Side-chain replacements in a nanobody directed at a Fusobacterium DUF370 protein

The target, a DUF370 domain-containing protein from Fusobacterium, is represented by the sequence MYIYLEDEKIVSGKKIVAIIDYIHLNSEENREFLENEKKFKKIINLAPGSEKSAVITEDIIYFTSYALSTLIRRGNEYFRLSGGKNE

The starting binder, a nanobody (VHH), has the sequence EVQLVESGGRLVRTGGSLRLSCAASGFTSSIAYIGWFRQAPGKEREVVAAINTLIDEPTHASFVKGRFTISRDNAKNTVYLQMNSLKPEDTAVYYCAARDIRRPHTGWDMDYWGQGTQVTVSS

Structure prediction before any mutation:
């Protein structure tokens, strides 16, 4: 599964740790999670001022303007286009 | 309640420098952006620079092209805009603004605004 982000950036689903709705990053649990992940990961903000989701990977945290539902839909569409079989 | 008070706007010559200050109070952990906007007469208000407070990352509008720098002093709850190489087209009212993450936003919508400080750049 691959997820397409701004500027033609493609993220492998195998590397994704979490996708978090940006508005929910203020919850105590998600804030603590983000603070801990920031210690070990580079942060790339692809959409300053327009952030809708955080895509947390093994190596990089992306902020993106795409909503969580959009990112999930793109992952499913990529899988179909690449000829994968859905079970 | 979040309150933002700008200061430092004044008349300066072309090529001059100026530093604006924004004293912030009443901030909660939900404030995800603080920044500077400007509005010239007859124009729409536009973002100049902003800091994402979740990741401590500044963003500057392309039209300032390294001439302006936003910075923050967390100990004083103060945000600064250092303005160098000023041009007449920088003449505007400059506003400090903050965004609460708990709301969805479009573009550079902001939730709290200061009263503004006038910057005038003479030719």
């Amino acid at each position: 599964m691959y997820i397409y982000l701004e500027d033609e950036k493609i993220v492998s689903g195998k590397k994704i740790v979490a996708i978090i709705d940006y508005i929910h990053l203020n919850s105590e649990e998600n804030r603590e999670f983000l603070e801990n992940e920031k210690k070990f990961k580079k942060i790339i903000n692809l959409a300053p001022g327009s952030e809708k989701s955080a895509v947390i990977t093994e190596d990089i945290i992306y902020f993106t303007s795409y909503a969580l539902s959009t990112l999930i839909r793109r992952g499913n569409e990529y899988f179909r286009l690449s000829g994968g079989k859905n079970e | 309640e979040v309150q933002l008070v700008e200061s430092g706007g004044r008349l300066v010559r072309t090529g001059g420098s100026l530093r604006l200050s924004c004293a912030a109070s009443g901030f909660t952990s939900s404030i995800a952006y603080i920044g500077w906007f400007r509005q010239a007469p007859g124009k729409e208000r536009e973002v100049v620079a902003a800091i994402n407070t979740l990741i401590d990352e500044p963003t500057h509008a392309s039209f300032v092209k390294g001439r302006f720098t936003i910075s923050r002093d967390n100990a004083k709850n103060t945000v600064y805009l250092q303005m160098n190489s000023l041009k007449p087209e920088d003449t505007a009212v400059y506003y400090c603004a903050a965004r609460d993450i708990r709301r969805p936003h479009t573009g550079w919508d902001m939730d709290y605004w200061g009263q503004g400080t006038q910057v005038t750049v003479s030719s």

Numbering is sequential along each chain, not by an antibody scheme. The target site comprises helical residues Y22, I23, L25, N26, R31, L34, E35 and K38, strand residues I43, N45 and F63, and the loop from P48 to E51. In the binder's first recognition loop, CDR1, S29 meets target R31, and Y33 meets G49 and E51. CDR2 sets N52, L54 and I55 against a largely nonpolar patch around target Y22 and F63. CDR3 reaches the target loop through R99 and W108, and the helical surface through I101.

All structures and outcomes here come from computation, not from measurement. Each round modifies the best design so far, called the reference. Replaced residues belong to the binder, and their contact partners to the target.

Round 1 makes R103S in CDR3, where the arginine has no lasting contact. Compared with the reference, it produces looser predicted binding and is dropped. Serine also lacks a partner, and although binder E57 and G107 gain hydrogen bonds, the contacts do not explain the loss.

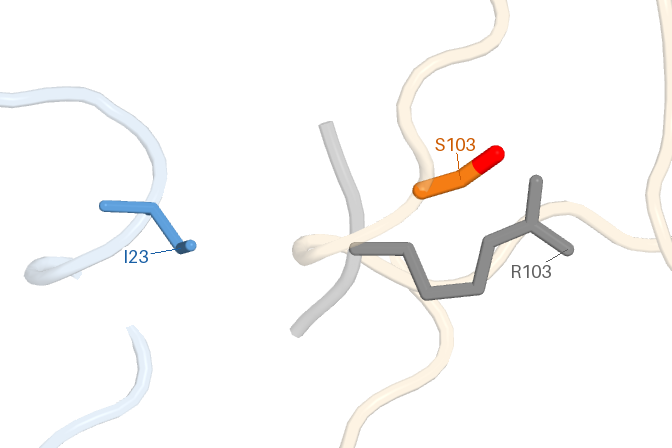
R103S is shown near target I23, with the old side chain gray, the new one orange and target residues blue. Dashes in these pictures mark polar contacts in a single prediction; only those that persist from model to model count as bonds in the text.

Round 2 makes E57W at a CDR2 glutamate with no regular partner. Computed against the reference, the outcome is positive for binding, and E57W is kept. The tryptophan lies against target I43, I44 and N45, and binder I55 now also reaches N45. The broad ring probably covers strand surface that glutamate leaves exposed.

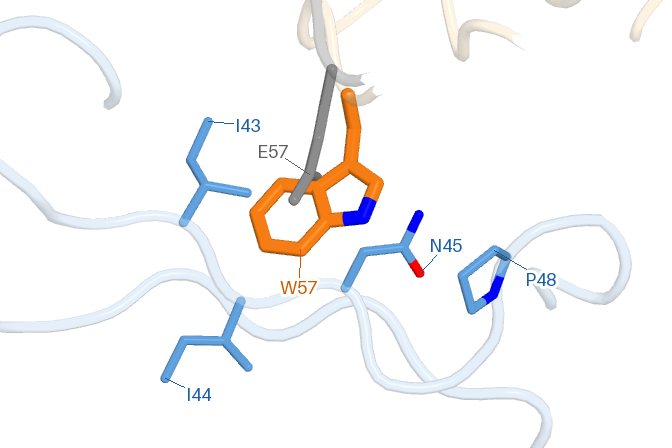
E57W is shown with target I43, I44, N45 and P48.

Round 3 makes I55V, shortening a CDR2 side chain that rests on target I43, N45 and F63. The variant is expected to bind far less tightly than the reference and is discarded. Valine keeps I43 and F63, loses N45, and meets L34 and K38. This exchange does not readily account for so large a loss.

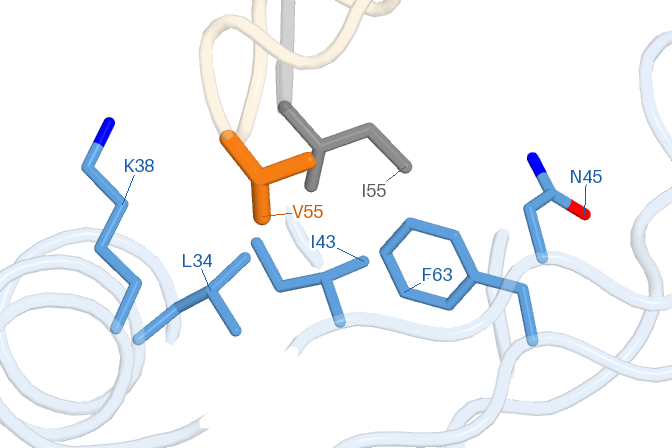
I55V is shown with target L34, K38, I43, N45 and F63.

Round 4 combines N52Y, I55L, I101V and H105D. N52 hydrogen-bonds to target Y22 and E51, and I55 sits on the strands. In CDR3, I101 contacts Y22, I23 and N26, while H105 grazes target K52. With these replacements, predicted affinity falls sharply, and the reference stands. No reliable binding arrangement emerges. Tyrosine may crowd position 52, but its effect is not isolated.

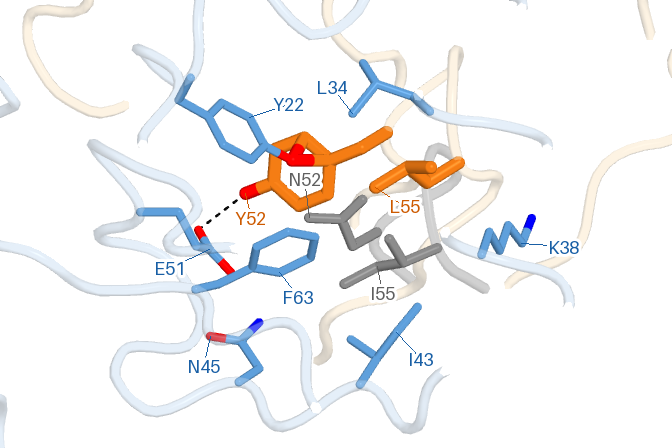
I55L and N52Y are shown with target Y22, I43, E51 and F63.

Round 5 combines S29R and A32D in CDR1 with I55V. The S29 backbone hydrogen-bonds to target R31, A32 brushes Y22, and I55 contacts I43, N45 and F63. Predicted binding is improved, and this variant becomes the reference. R29 forms a salt bridge with target E28 while lying against the like-charged R31. D32 packs with and hydrogen-bonds to Y22, and V55 meets L34, I43 and F63. Elsewhere, binder Y33 gains a hydrogen bond to N45, D56 a salt bridge to K38, and R99 packing against G49. Since I55V alone is unfavorable, the CDR1 replacements probably offset it or alter how valine fits.

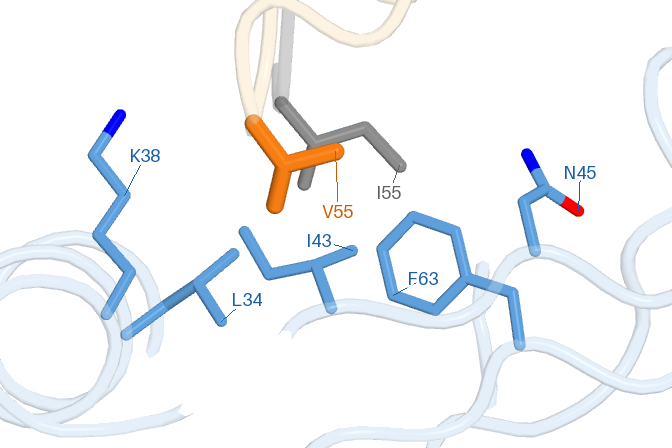
I55V is shown among target L34, K38, I43, N45 and F63.

Round 6 makes R29D, L54I and R99N. R29 contacts target E28 and R31. L54 rests on Y22 and L25, its backbone bonded to K38, and R99 hydrogen-bonds to the G49 backbone and pairs with E51. Relative to the reference, the set produces much looser modelled binding and is dropped. I54 preserves the leucine's contacts, but D29 has only a backbone bond to R31, and N99 disengages. Lost charge pairing with the target's glutamates is a plausible cause.

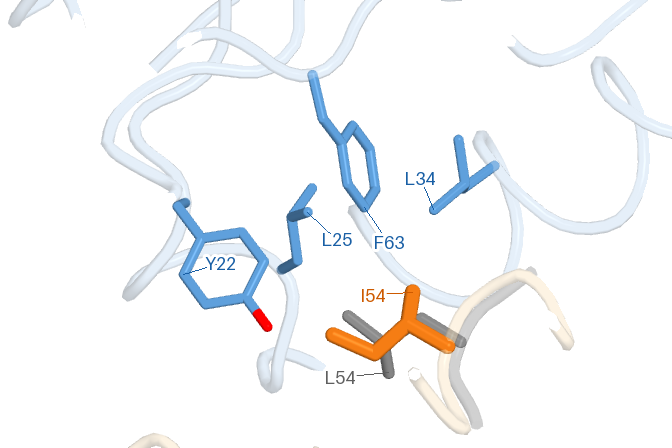
L54I is shown with target Y22, L25, L34 and F63.

Round 7 makes H105S at a CDR3 position now without a persistent contact. The computed outcome is about flat for binding, so H105 stays. Serine likewise finds no partner, which suggests that this side chain matters little. A new backbone hydrogen bond between binder G107 and target G49 brings no evident benefit.

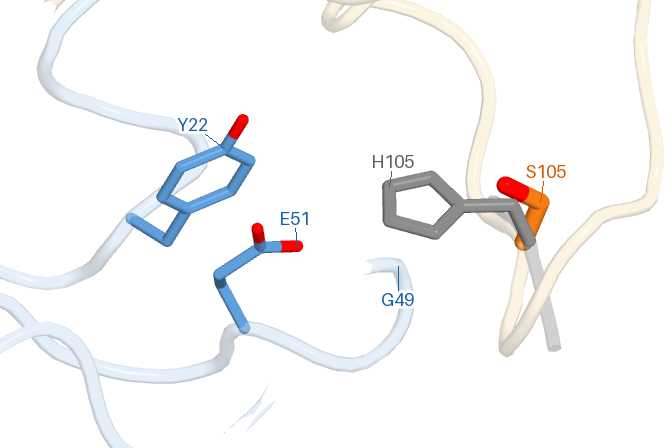
H105S is shown with target Y22, G49 and E51.

Round 8 combines W57L with R102S, R103S and G107L in CDR3. W57 covers target I43 to N45, R102 skims N26, R103 has no stable partner, and G107 lightly touches G49 and S50. The variant is expected to bind more tightly than the reference and replaces it. L107 packs against G49, L57 only grazes the strand, and neither serine engages. Binder Y33 loses its packing with G49, and N52 its bond to E51. The contacts offer no clear explanation, and no single replacement can be credited.

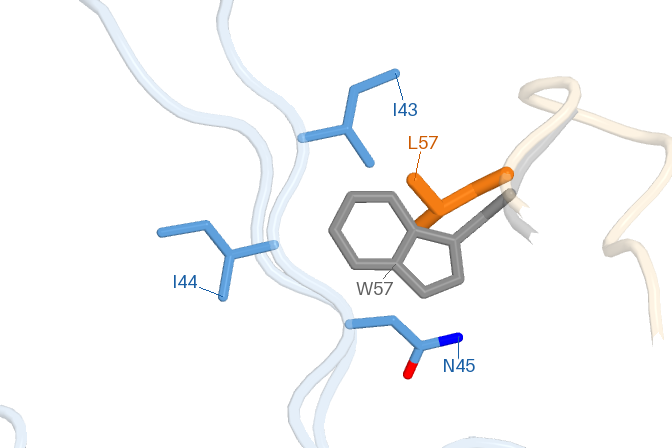
W57L is shown with target I43, I44 and N45.

Round 9 makes R29D, D32Y, L54S and V55W. R29 now contacts target R31 without the E28 bridge, D32 bonds to Y22, and L54 and V55 cover the nonpolar patch. With this set, predicted affinity falls steeply, and nothing is kept. The binder cannot be placed with confidence. Serine may remove nonpolar packing while the larger aromatic residues crowd the interface.

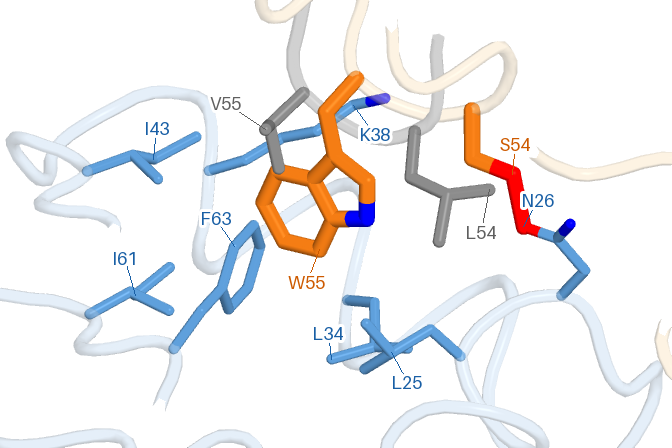
V55W and L54S are shown with target L25, L34, I43 and F63.

Round 10 makes D32V, N52L and L107Y. D32 and N52 both hydrogen-bond to target Y22, and L107 rests on G49. Modelled binding is worsened, leaving the reference in place. V32 and L52 still touch Y22, L52 reaches F63, and the Y107 backbone bonds to S50. Binder W108 gains hydrogen bonds to the target loop, while L54 loses its bond to K38. Nonpolar side chains probably leave the Y22 hydroxyl short of partners.

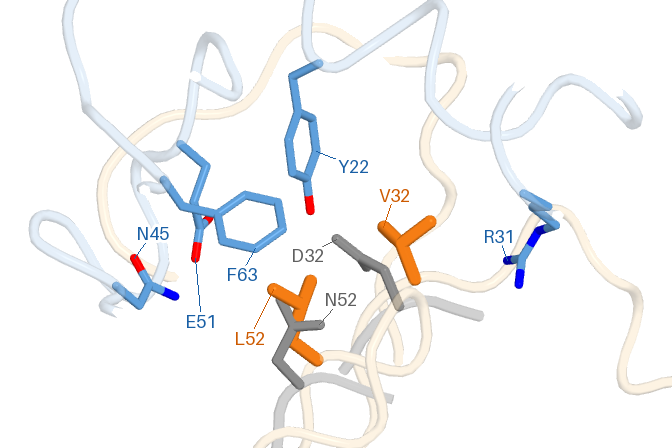
N52L and D32V are shown with target Y22, E51 and F63.

Round 11 makes R29S, N52D and L54I. R29 lies against target R31, N52 bonds to Y22, and L54 contacts Y22, L25 and K38. Compared with the reference, these produce far looser predicted binding and are rejected. The resulting geometry is uncertain. An aspartate at 52 might be repelled by nearby target E51, though the other replacements may contribute.

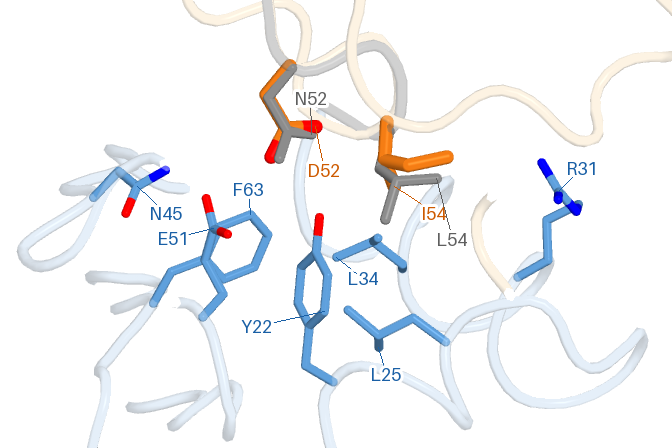
L54I and N52D are overlaid on the earlier pose beside target Y22, L25 and E51.

Round 12 combines D32I, R99Y, I101V and L107V. D32 and I101 both contact target Y22, R99 engages G49 and E51, and L107 meets G49. Computed against the reference, the outcome is strongly negative for binding, and the set is dropped. No dependable complex is obtained. Removing both the aspartate's hydrogen bond and the arginine's salt bridge may be responsible.

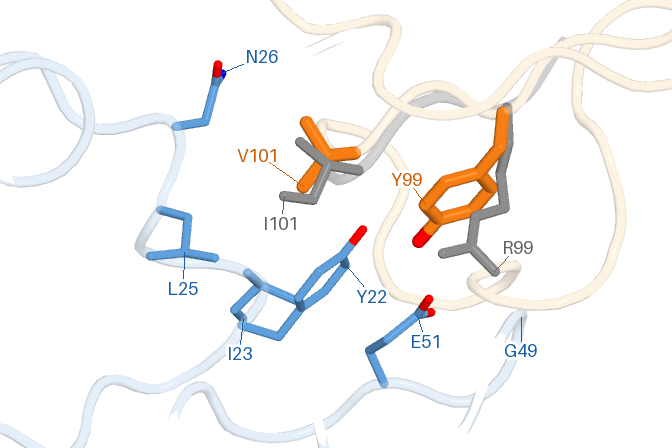
I101V and R99Y are overlaid on the earlier pose beside target Y22, I23, G49 and E51.

Round 13 makes I101P, replacing a side chain seated on target Y22, I23 and N26. The variant is expected to bind less tightly than the reference, so I101 stays. Proline only brushes Y22 and I23. Binder L54 picks up N26, and R29 loses its backbone bond to R31. Proline probably lacks the reach to cover this helical surface and may also reshape CDR3.

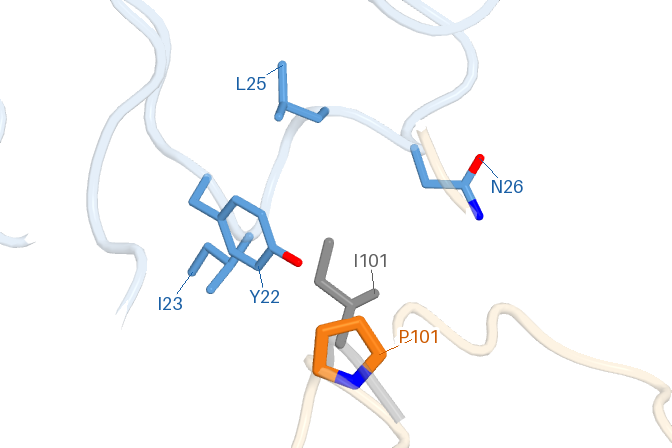
I101P is shown with target Y22, I23, L25 and N26.

Round 14 makes D32T, L54G, L57D and L107V. D32 bonds to target Y22, L54 covers Y22 and L25, L57 skims I43 and N45, and L107 meets G49. With these, computed affinity falls greatly, and the reference is retained. The model gives no trustworthy placement. Glycine at 54 would strip packing from the nonpolar patch, which is one possible cause among several.

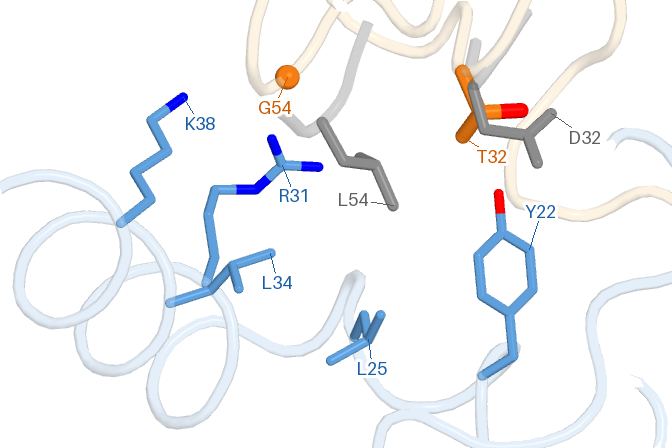
L54G and D32T are overlaid on the earlier pose beside target Y22, L25 and K38.

Round 15 makes D32R, Y33R and L107W. D32 hydrogen-bonds to target Y22 and Y33 to N45 and E51, while L107 contacts G49. Predicted binding is much worsened, and the variant is discarded. Its contacts cannot be assigned reliably. Adjacent arginines may fit poorly where aspartate and tyrosine make directional hydrogen bonds.

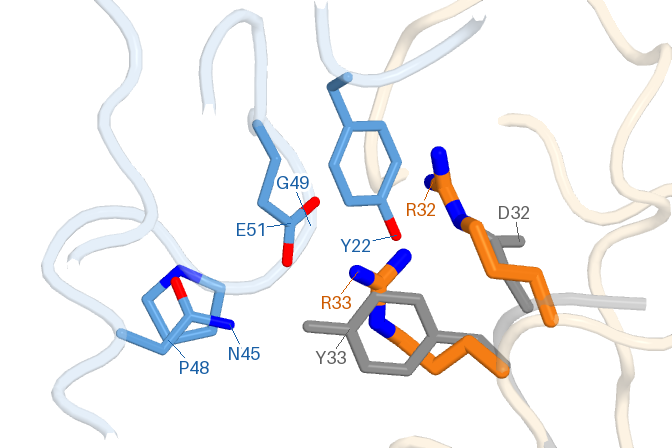
Y33R and D32R are overlaid on the earlier pose beside target Y22, N45 and E51.

Round 16 makes R29L, L57Q and L107Y, at residues that respectively contact target R31, graze I43 and N45, and rest on G49. The set produces predicted binding roughly equivalent to the reference and is not adopted. L29 keeps the backbone bond to R31, Q57 lies against I43 and bonds to its backbone, and Y107 skims the target loop. Binder W108 gains hydrogen bonds to P48 and G49. These positions appear tolerant, although gains and losses could cancel.

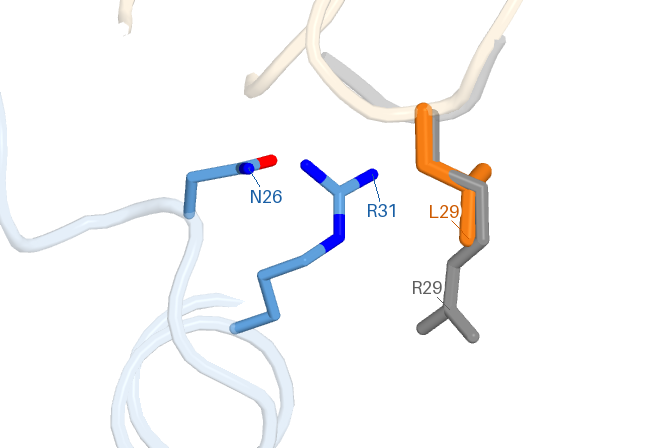
R29L is shown with target N26 and R31.

Round 17 makes L107G, removing the side chain that lies on target G49. Predicted affinity stays about where it was, and L107 remains. Glycine makes only glancing contact with G49 and S50, so the leucine's packing seems dispensable and is unlikely to explain round 8.

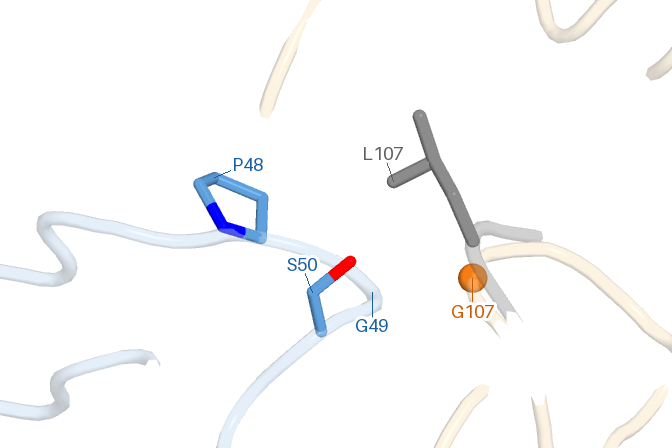
L107G is shown with target P48, G49 and S50.

Round 18 combines R29S, V55I, H105S and L107G. R29 lies on target R31, V55 on L34, I43 and F63, and L107 on G49, while H105 has no firm partner. Computed binding is worsened, and the reference holds. S29 hydrogen-bonds to R31 without packing against it, I55 lacks the L34 contact, and S105 stays free. Bonds from binder G107 to G49 and N52 to E51 do not compensate. Because H105S and L107G are each about neutral alone, position 29, position 55 or both probably cause the loss.

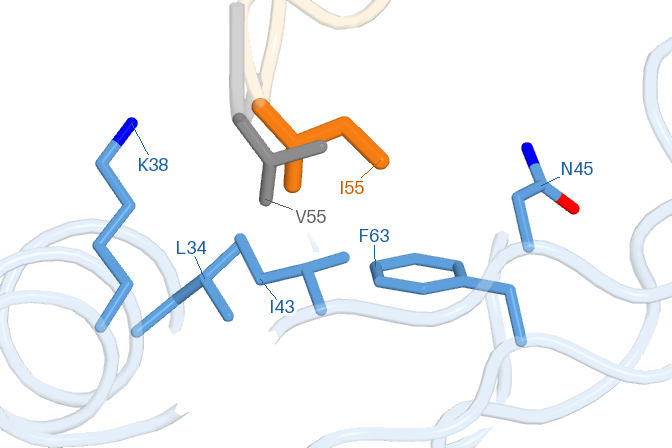
V55I is shown with target L34, K38, I43, N45 and F63.

Round 19 makes S30G, Y33R and N52P. S30 in CDR1 brushes target N26 and R31, Y33 bonds to N45 and E51, and N52 bonds to Y22. The variant is expected to bind far less tightly than the reference and is rejected. No convincing docked arrangement results. Loss of the hydrogen bonds at 33 and 52, or distortion of CDR2 by proline, may contribute.

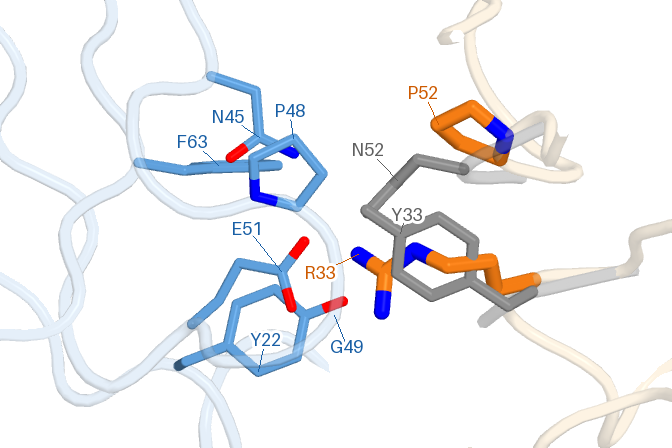
Y33R and N52P are overlaid on the earlier pose beside target Y22, N45 and E51.

The best design overall is that of round 8, which differs from the start by S29R, A32D, I55V, E57L, R102S, R103S and G107L. Its interface is confidently modelled, and it is predicted to bind far better than the starting nanobody.

Its sequence is EVQLVESGGRLVRTGGSLRLSCAASGFTRSIDYIGWFRQAPGKEREVVAAINTLVDLPTHASFVKGRFTISRDNAKNTVYLQMNSLKPEDTAVYYCAARDISSPHTLWDMDYWGQGTQVTVSS

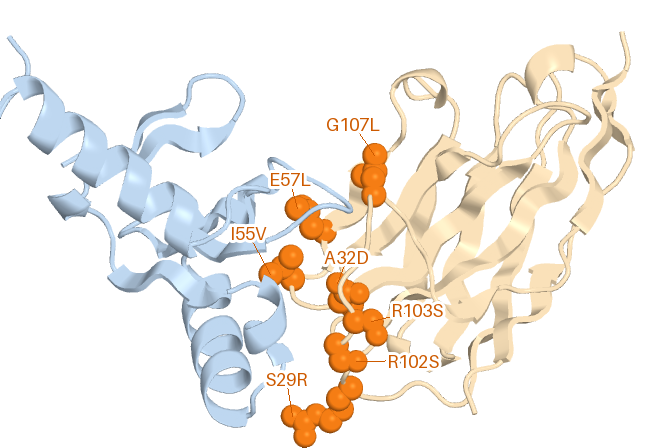
The final complex is shown with the target pale blue, the binder pale orange and side chains that differ from the start as orange spheres.

The predictions favor a binder that meets target Y22 with both polar and nonpolar groups. Short hydrogen-bonding side chains, D32 and N52, suit its hydroxyl, while aliphatic L54 and I101 cover the tyrosine and neighboring helical residues. A compact branched residue at 55 fits against target L34, I43 and F63, although valine is favored only in designs that also carry R29 and D32. Around this center, binder Y33 bonds to N45 and E51, basic R99 pairs with E51, and acidic D56 pairs with K38. Binder T59 and W108 rest on the target loop, and the backbone at 29 holds R31.

Binder positions 105 and 107 appear permissive, and 57 accepts several uncharged side chains, with tryptophan preferred to the original glutamate. The predictions disfavor proline at 101, along with combinations that make 32 and 52 nonpolar, replace Y33 or R99, shrink L54, or put aspartate at 29. Most of these cautions rest on grouped replacements, and context matters, since I55V and R103S each weaken predicted binding alone yet both belong to the best design.